The target is a tail assembly chaperone, with the sequence: MSKIVNITDKLNFEENPALQIGEMQVEVHADAETVLRLMGTFKDKDEADINTVTEMMGLLFDPEAVEQLCAMKKDGKKLSAKSLMVIVQEAMNLVMGEDSPGEQ

The starting binder is a nanobody, numbered sequentially along its chain: QWQLVESGGGLVQAGGSLRLSCTASGFTASIYLTGWYRQTAGNEREWVAFINKKGITFYADSVKGRFTISRDNAKNTVYLQMNSLKPEDTAVYYCATIALLPGSIKVYWGQGTPVTVSS

Here is the predicted structure of the unmutated complex.
Amino acid sequence: MSKIVNITDKLNFEENPALQIGEMQVEVHADAETVLRLMGTFKDKDEADINTVTEMMGLLFDPEAVEQLCAMKKDGKKLSAKSLMVIVQEAMNLVMGEDSPGEQ
Amino acid sequence: QWQLVESGGGLVQAGGSLRLSCTASGFTASIYLTGWYRQTAGNEREWVAFINKKGITFYADSVKGRFTISRDNAKNTVYLQMNSLKPEDTAVYYCATIALLPGSIKVYWGQGTPVTVSS
Repeated sequence: MSKIVNITDKLNFEENPALQIGEMQVEVHADAETVLRLMGTFKDKDEADINTVTEMMGLLFDPEAVEQLCAMKKDGKKLSAKSLMVIVQEAMNLVMGEDSPGEQ
Repeated sequence: QWQLVESGGGLVQAGGSLRLSCTASGFTASIYLTGWYRQTAGNEREWVAFINKKGITFYADSVKGRFTISRDNAKNTVYLQMNSLKPEDTAVYYCATIALLPGSIKVYWGQGTPVTVSS
């Protein structure tokens, strides 16, 4: 009963990665729960449709970040649906273990 | 043209082991997220284990410590070593690759390989 075992050093506690989009730095949720839920979104699909991409955005990013991404403009132009897919794919790459380009 | 072919399923007694294989053709599996789902009759498919391009592995809580995913890049093959099998592991096991392609996210599925764990 009185034995306490500290296992902290045996655990992997990593900070969430982030994407740089213009001047905005957006945290990407890369924790185990997010990975579990992401894998669940693909269980009966051959391709991510727009509803799947929207669900993935809600898993990968904070609600405030999703709102900011959807409202983002550069030179008066909104992000295209194609660009939103790129953002989701880059976030997926980070969650799946790919390092950010240009970082060590 | 992109195909995943599973093998290694069968009947095994509880406490036993099986190794599943998934061989990709038409693409290099190691540059995508590849792994395993399973499905019991009347239920939704659930994910089991995945390995990413850096070799980092992910496991469902129900299989941690018993199952090991690995790969052999020379054979374009991903393996699932299943140890200490339980009757609740009985399912059809599907290999899947989640491909991040230009403009799309696609999932390629194998045909499924049945695993039966008898008590």

All structures and effects on binding described here are computed predictions, and none is an experimental measurement.

The first mutant, Ser104Arg, ranks higher than the starting design and becomes the reference, the design on which further edits are made and judged. Serine at this CDR3 position meets the target only through a backbone hydrogen bond to Gln89. Arginine keeps that bond and also lies against the target's Glu47, forming a salt bridge. The gain probably comes from giving this acidic loop residue a polar partner long enough to engage it.

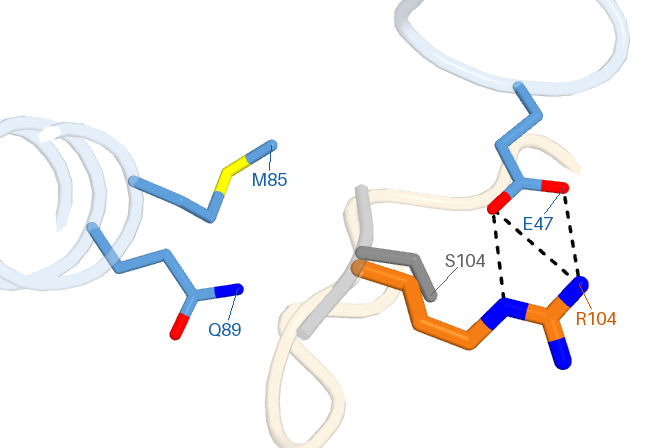
Ser104Arg, with the old side chain in gray, the new one in orange and target residues Glu47, Met85 and Gln89 in blue. Dashes in these pictures mark polar contacts in a single prediction; the text follows the consensus of the predictions, so the two can differ.

With Tyr32Val/Asn52Leu/Lys53Arg the modelled interface improves, and all three edits enter the reference. In CDR1, Val32 rests on the target's Met96, whereas tyrosine had no stable contact. In CDR2, Leu52 gives up asparagine's hydrogen bond to the Met96 backbone but touches both Met96 and the target's Val35. Arg53 trades lysine's packing for hydrogen bonds to target residues Asn93 and Gly97, and the binder's Lys54 gains a backbone bond to Met96. Better nonpolar cover for this methionine is a plausible cause, although no edit can be credited alone.

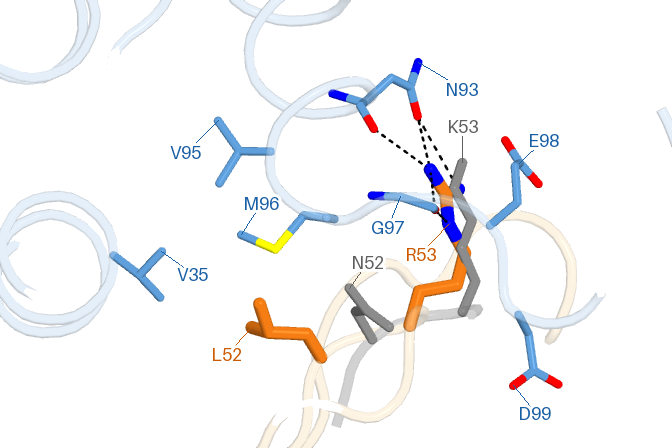
Lys53Arg and Asn52Leu, shown with target residues including Val35, Asn93, Met96 and Gly97.

Ile98His/Gly103Lys ranks far lower than the reference and is discarded. In CDR3, His98 touches the same target residues as isoleucine, Met39 and Phe42, while Lys103, like glycine, only grazes the target. The binder's Arg53 loses its bonds to Asn93 and Gly97. A polar imidazole may be a poor match for two hydrophobic side chains, but the loss of a flexible glycine could also strain the loop.

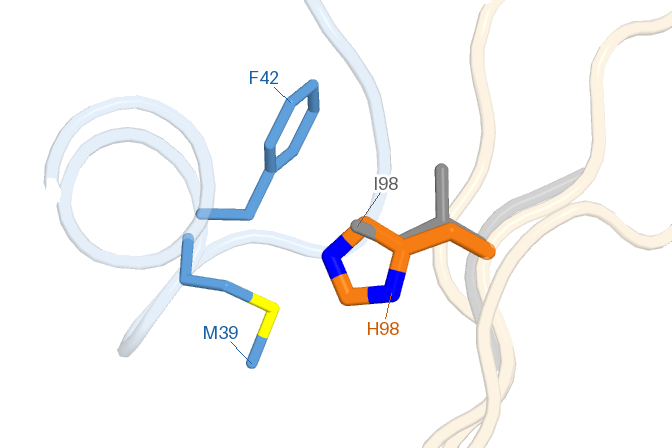
Ile98His beside the target's Met39 and Phe42.

Val32Ile leaves the ranking essentially unchanged, so valine stays. The larger side chain keeps the contact with the target's Met96 and extends to Met92 on the same helix. Meanwhile, the binder's Arg53 exchanges its hydrogen bonds to Asn93 and Gly97 for a backbone bond to Met96. Either branched aliphatic residue seems to suit position 32, and those particular Arg53 bonds appear replaceable.

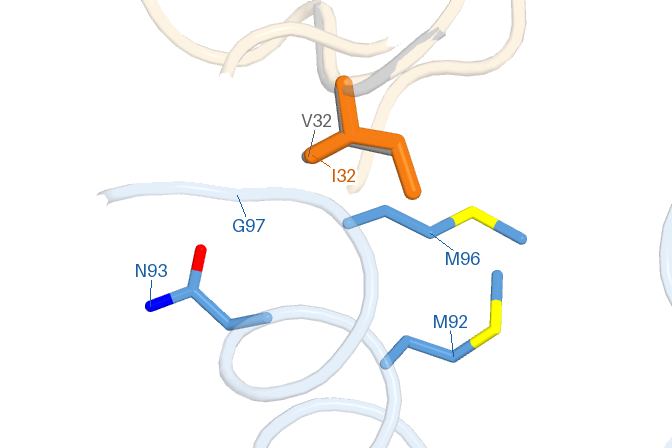
Val32Ile with target residues Met92, Asn93, Met96 and Gly97.

The modelled interface deteriorates with the CDR2 pair Leu52Phe/Phe58Asp. Phe52 retains leucine's contacts with the target's Val35 and Met96 and adds Val95. Asp58, however, scarcely reaches the target's Ala32, where phenylalanine covered Ala32, Val35 and Leu36. The binder's Phe50 also loses its contact with the target's Met39. Offering a carboxylate to a nonpolar helical surface is the likelier fault, though the two edits are not tested separately.

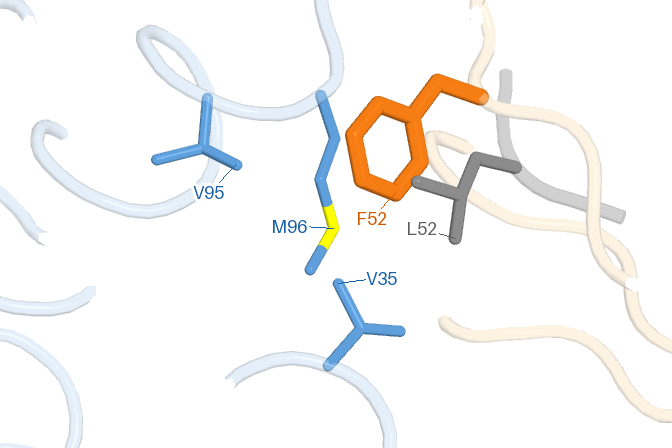
Leu52Phe among the target's Val35, Val95 and Met96.

The CDR3 mutant Ile98Ala/Leu101Ser/Ile105Tyr ranks far lower. Its placement on the target cannot be predicted reliably, so only the old contacts offer guidance. In the reference, Ile98 lies on the target's Met39 and Phe42, Leu101 bonds to Gln89 through its backbone, and Ile105 nestles among Phe42, Ala48, Met56, Met85 and Gln89. Shortening one isoleucine and replacing the other with a bulky phenol could leave a gap and a clash in the same hydrophobic region.

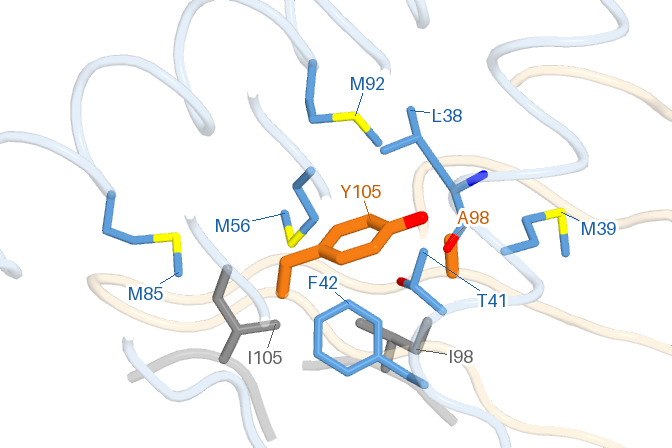
Ile105Tyr and Ile98Ala, with target residues including Met39, Phe42, Met56 and Met85.

Lys54Val/Gly103Gln/Ile105His also ranks far below the reference, and its bound arrangement is too uncertain to read. The edits replace a CDR2 lysine that lies along the target's Met96 and Gly97, the CDR3 glycine, and the well-surrounded Ile105. Positions 103 and 105 have now each been altered in two severe losses. This suggests that the loop depends on its glycine, its isoleucine or both, without establishing which.

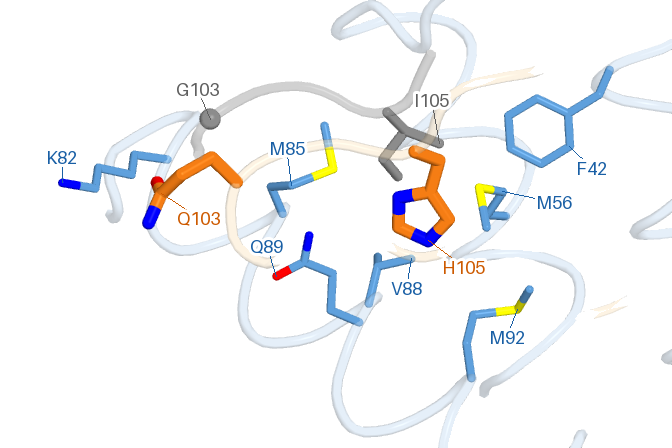
Ile105His and Gly103Gln, with target residues including Phe42, Met56, Met85 and Gln89.

The single edit Arg53Asn ranks lower. Arginine hydrogen-bonds to the target's Asn93 and Gly97, where a helix gives way to a loop, whereas asparagine only brushes Met96 and Glu98. The neighbouring binder residue, Lys54, also loses its backbone bond to Met96. A short amide apparently lacks the reach to hold this part of CDR2 against the target.

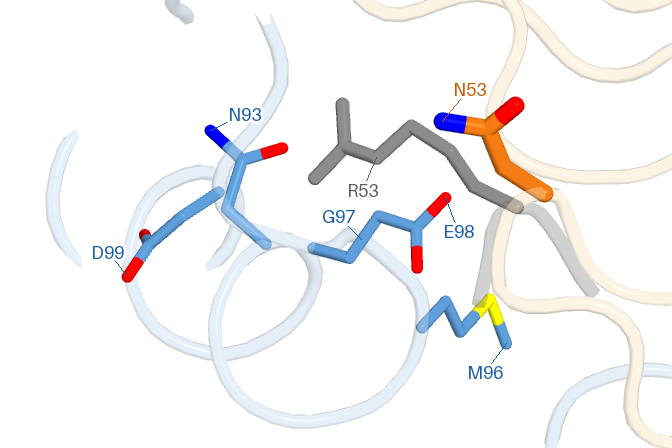
Arg53Asn near the target's Asn93 and Met96 to Asp99.

Under Val32Tyr/Arg53Lys/Phe58Trp the modelled interface deteriorates sharply. Tyr32 hydrogen-bonds to the target's Asn93 and lies against Met96 and Gly97, but Lys53 finds no lasting partner, and the binder's Lys54 loses its hold on Met96 and Gly97. Trp58 touches the target's Ala32 without covering Val35 or Leu36. The tyrosine may displace CDR2 from the end of the helix, although any of the three edits could contribute.

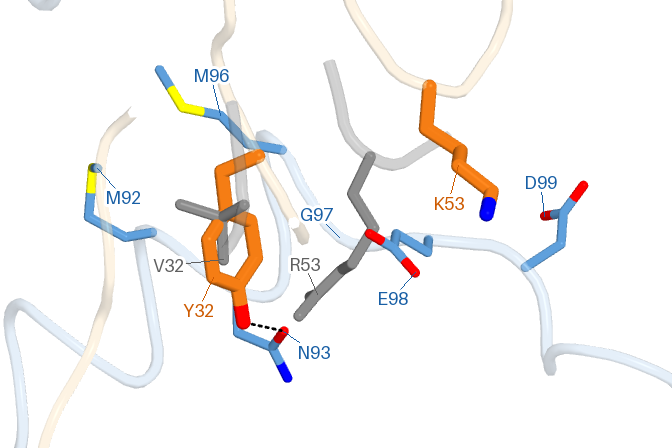
Arg53Lys and Val32Tyr, with target residues including Asn93, Met96, Gly97 and Glu98.

A lower rank follows Ile98Phe. The ring meets the target's Met39 and Phe42 just as isoleucine does, but nearby contacts shift: the binder's Ile105 stops packing against the target's Ala48 and picks up Met92. Since hydrophobicity is preserved, shape is the probable issue, with a compact branched side chain fitting this site better than a flat ring.

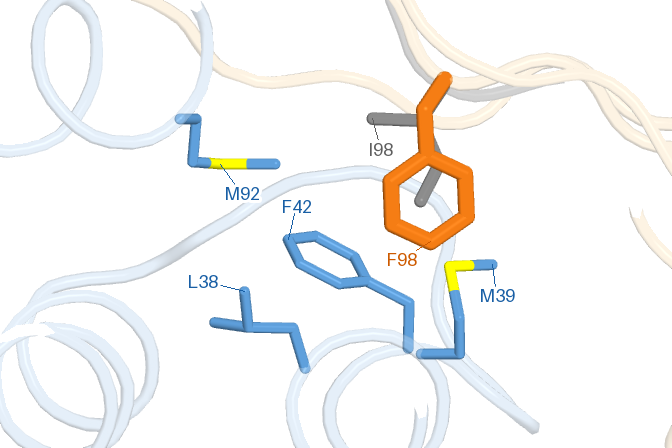
Ile98Phe with the target's Leu38, Met39, Phe42 and Met92.

Leu52Ser/Arg104Ser ranks lower than the reference. Ser52 still touches the target's Met96 but no longer reaches Val35. Ser104 stays against the target's Glu47 and keeps the backbone bond to Gln89, yet cannot form the salt bridge. Because this edit reverses the first gain, it could account for the decline, and the cost of shortening Leu52 remains uncertain.

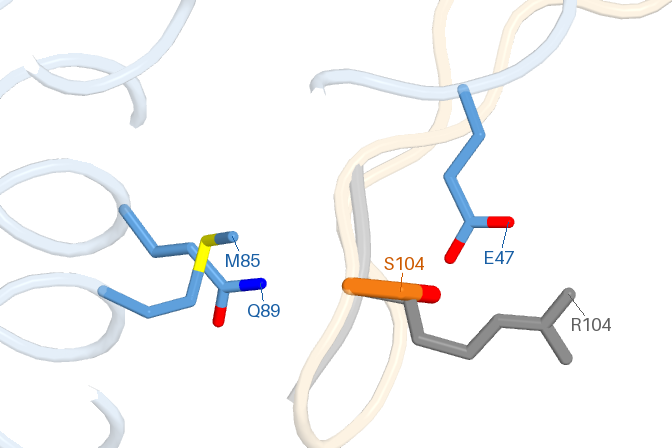
Arg104Ser beside target residues Glu47, Met85 and Gln89.

With Val32Ala, the modelled interface deteriorates. Alanine and valine both touch the target's Met96, and nothing changes elsewhere, so the pattern of contacts does not explain the result. Perhaps a lone methyl group buries less of the methionine than a branched side chain does.

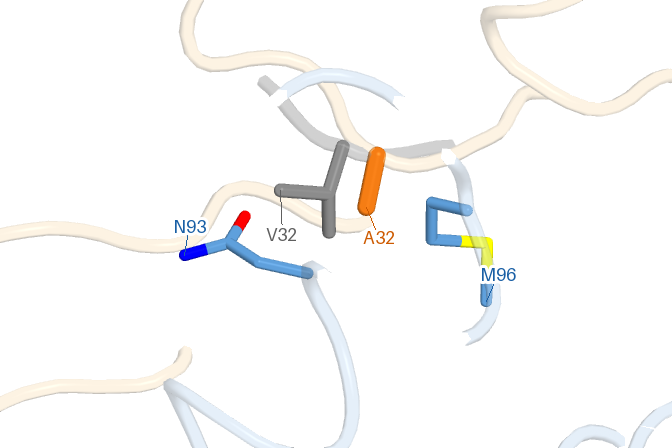
Val32Ala next to the target's Asn93 and Met96.

Val32Tyr/Arg104Ser, which restores two starting residues, ranks far lower. The salt bridge to the target's Glu47 disappears, and Tyr32 again spreads from Met96 onto Asn93 and Gly97, while the binder's Arg53 loses its bonds to those two residues. The drop is larger than the gain from Ser104Arg alone, which suggests that tyrosine carries a cost of its own despite touching more of the target than valine.

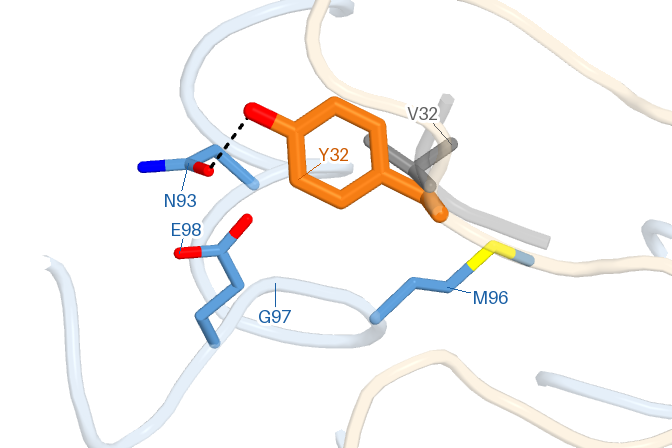
Val32Tyr with target residues Asn93, Met96, Gly97 and Glu98.

The mutant Phe58Leu ranks lower. Leucine reaches the same target residues, Ala32, Val35 and Leu36, so no lost partner accounts for the difference. One reading is that a broad aromatic face covers this helical patch more completely than a smaller aliphatic group.

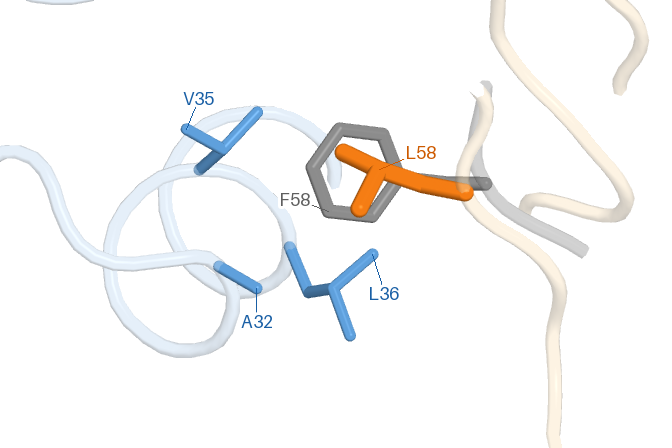
Phe58Leu against the target's Ala32, Val35 and Leu36.

Combining Leu33Tyr/Lys106His makes the modelled interface deteriorate. In CDR3, His106 forms hydrogen bonds to the target's Glu47 and the Asp46 backbone, where lysine simply lay against Glu47. In CDR1, Tyr33 keeps leucine's contact with the target's Met39 but loses Met96, and the binder's framework residue Tyr37 loses its bond to the Met39 backbone. Crowding at position 33 may outweigh the new polar contacts, although removing a positive charge beside an acidic loop could also matter.

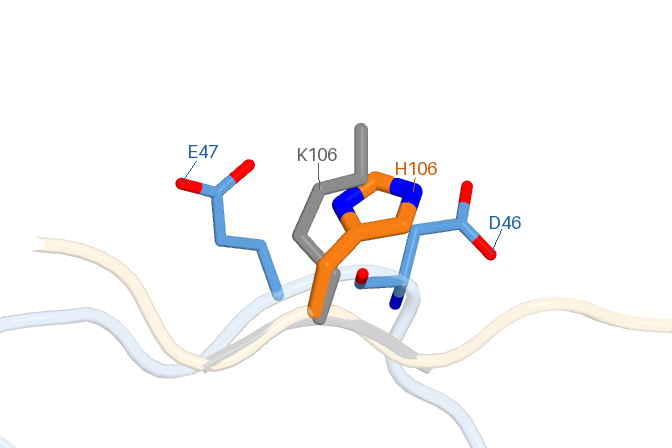
Lys106His alongside the target's Asp46 and Glu47.

Arg104His ranks about level with the reference, which keeps its arginine. Histidine preserves the backbone bond to the target's Gln89 and the packing against Glu47, and replaces the salt bridge with a hydrogen bond. Taken with the serine variants, this implies that a direct polar interaction with Glu47 matters more than a full positive charge.

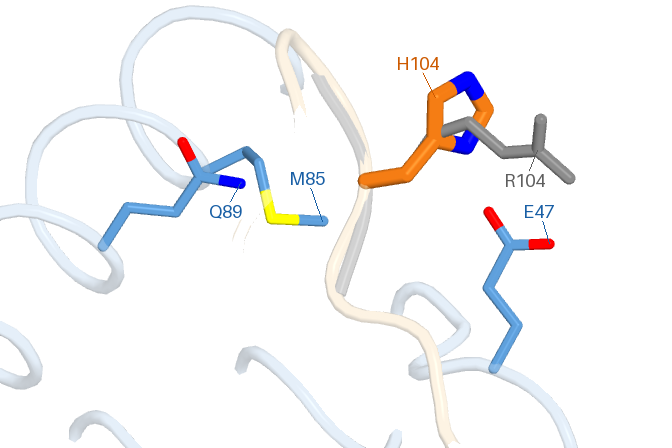
Arg104His with the target's Glu47, Met85 and Gln89.

Arg53Tyr lowers the ranking. Arginine's hydrogen bonds to the target's Asn93 and Gly97 give way to packing against Gly97 and Glu98 and a backbone bond to Met96, while the binder's Leu33 loses touch with Met96. A similar exchange of bonds is harmless in Val32Ile, so the cause may lie in the lost Leu33 contact or in removing a flexible cation near the target's acidic Glu98 and Asp99.

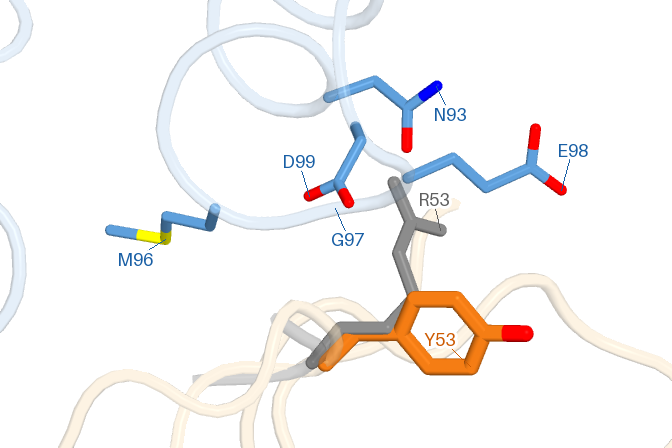
Arg53Tyr near target residues Asn93 and Met96 to Asp99.

The modelled interface also deteriorates with Leu33Asp. Leucine spans the target's Met39 and Met96, whereas aspartate touches only Met96. That methionine in turn loses its contact with the binder's Val32 and its backbone bond to Lys54. A carboxylate is costly to remove from water, and two methionines presumably offer little in return.

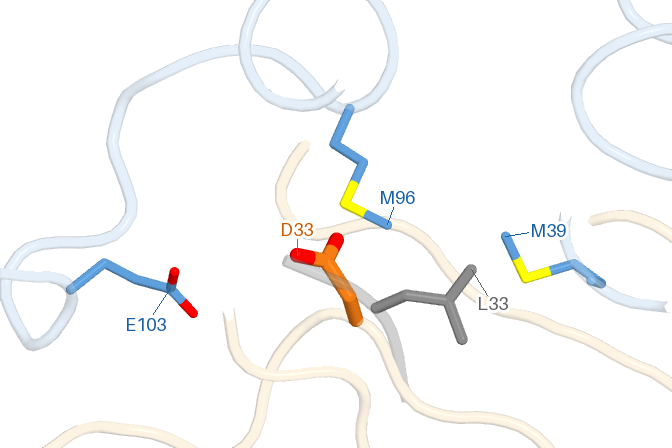
Leu33Asp with the target's Met39, Met96 and Glu103.

Leu33Val/Phe58Tyr ranks higher and becomes the reference. Val33 still spans the target's Met39 and Met96, and Tyr58 still covers its Ala32, Val35 and Leu36, so the direct contacts do not explain the gain. Elsewhere on the binder, Lys54 adds a bond to the target's Leu94 backbone, Leu100 reaches Asn93, and Arg53 swaps its bonds to Asn93 and Gly97 for a backbone bond to Met96. These conservative edits may let the loops settle more closely around the helix end, but their separate contributions are unknown.

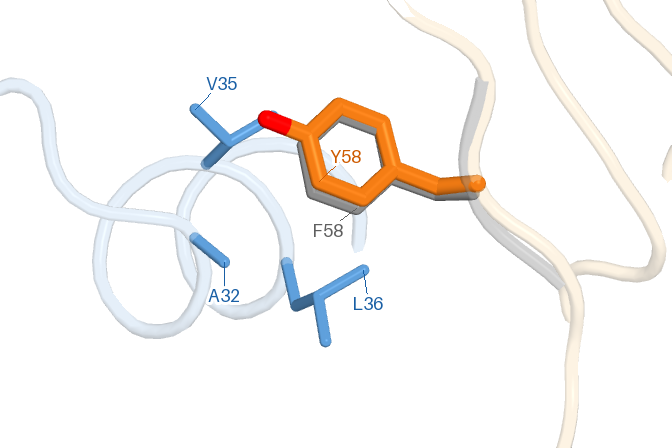
Phe58Tyr beside target residues Ala32, Val35 and Leu36.

This mutant is the best design overall and ranks far higher than the starting nanobody. It carries Tyr32Val/Leu33Val/Asn52Leu/Lys53Arg/Phe58Tyr/Ser104Arg, and its interface is predicted with confidence.

Its sequence is: QWQLVESGGGLVQAGGSLRLSCTASGFTASIVVTGWYRQTAGNEREWVAFILRKGITYYADSVKGRFTISRDNAKNTVYLQMNSLKPEDTAVYYCATIALLPGRIKVYWGQGTPVTVSS

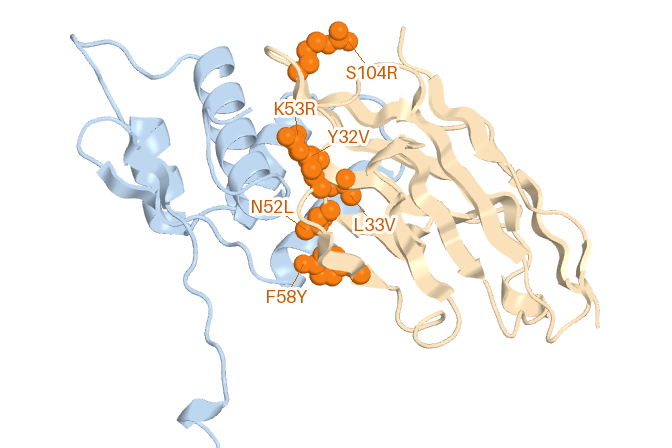
The whole final complex, with the target in pale blue, the binder in pale orange and the side chains that differ from the start as orange spheres.

For this target, the predictions favor compact aliphatic side chains against the methionine-rich helices. On the binder, that means valine or isoleucine at 32, valine or leucine at 33 and leucine at 52, all gathered around the target's Met96. Isoleucines at 98 and 105 cover the surface around the target's Phe42, although the case for Ile105, like that for Gly103 and Leu52, rests on combined edits. Position 58 is best served by a single aromatic ring, phenylalanine or tyrosine, over the target's Ala32, Val35 and Leu36.

Around this core, the predictions favor polar residues with reach: arginine at binder position 53, near the helix end, and arginine or histidine at 104, facing the target's Glu47. The best design also retains backbone bonds from CDR3 to the target's Asp46, Ala48 and Gln89, and contacts from framework residues Tyr37, Glu44 and Trp109 to the target's Lys43, though no mutant tests those framework positions. The predictions disfavor alanine at 32, aspartate at 33, asparagine or tyrosine at 53, leucine at 58, phenylalanine at 98 and serine at 104. With less certainty, they also argue against rings at 32, 33 and 105, histidine at 98, and aspartate or tryptophan at 58. Throughout, a side chain of suitable size and polarity tends to fare better than one that merely touches more of the target.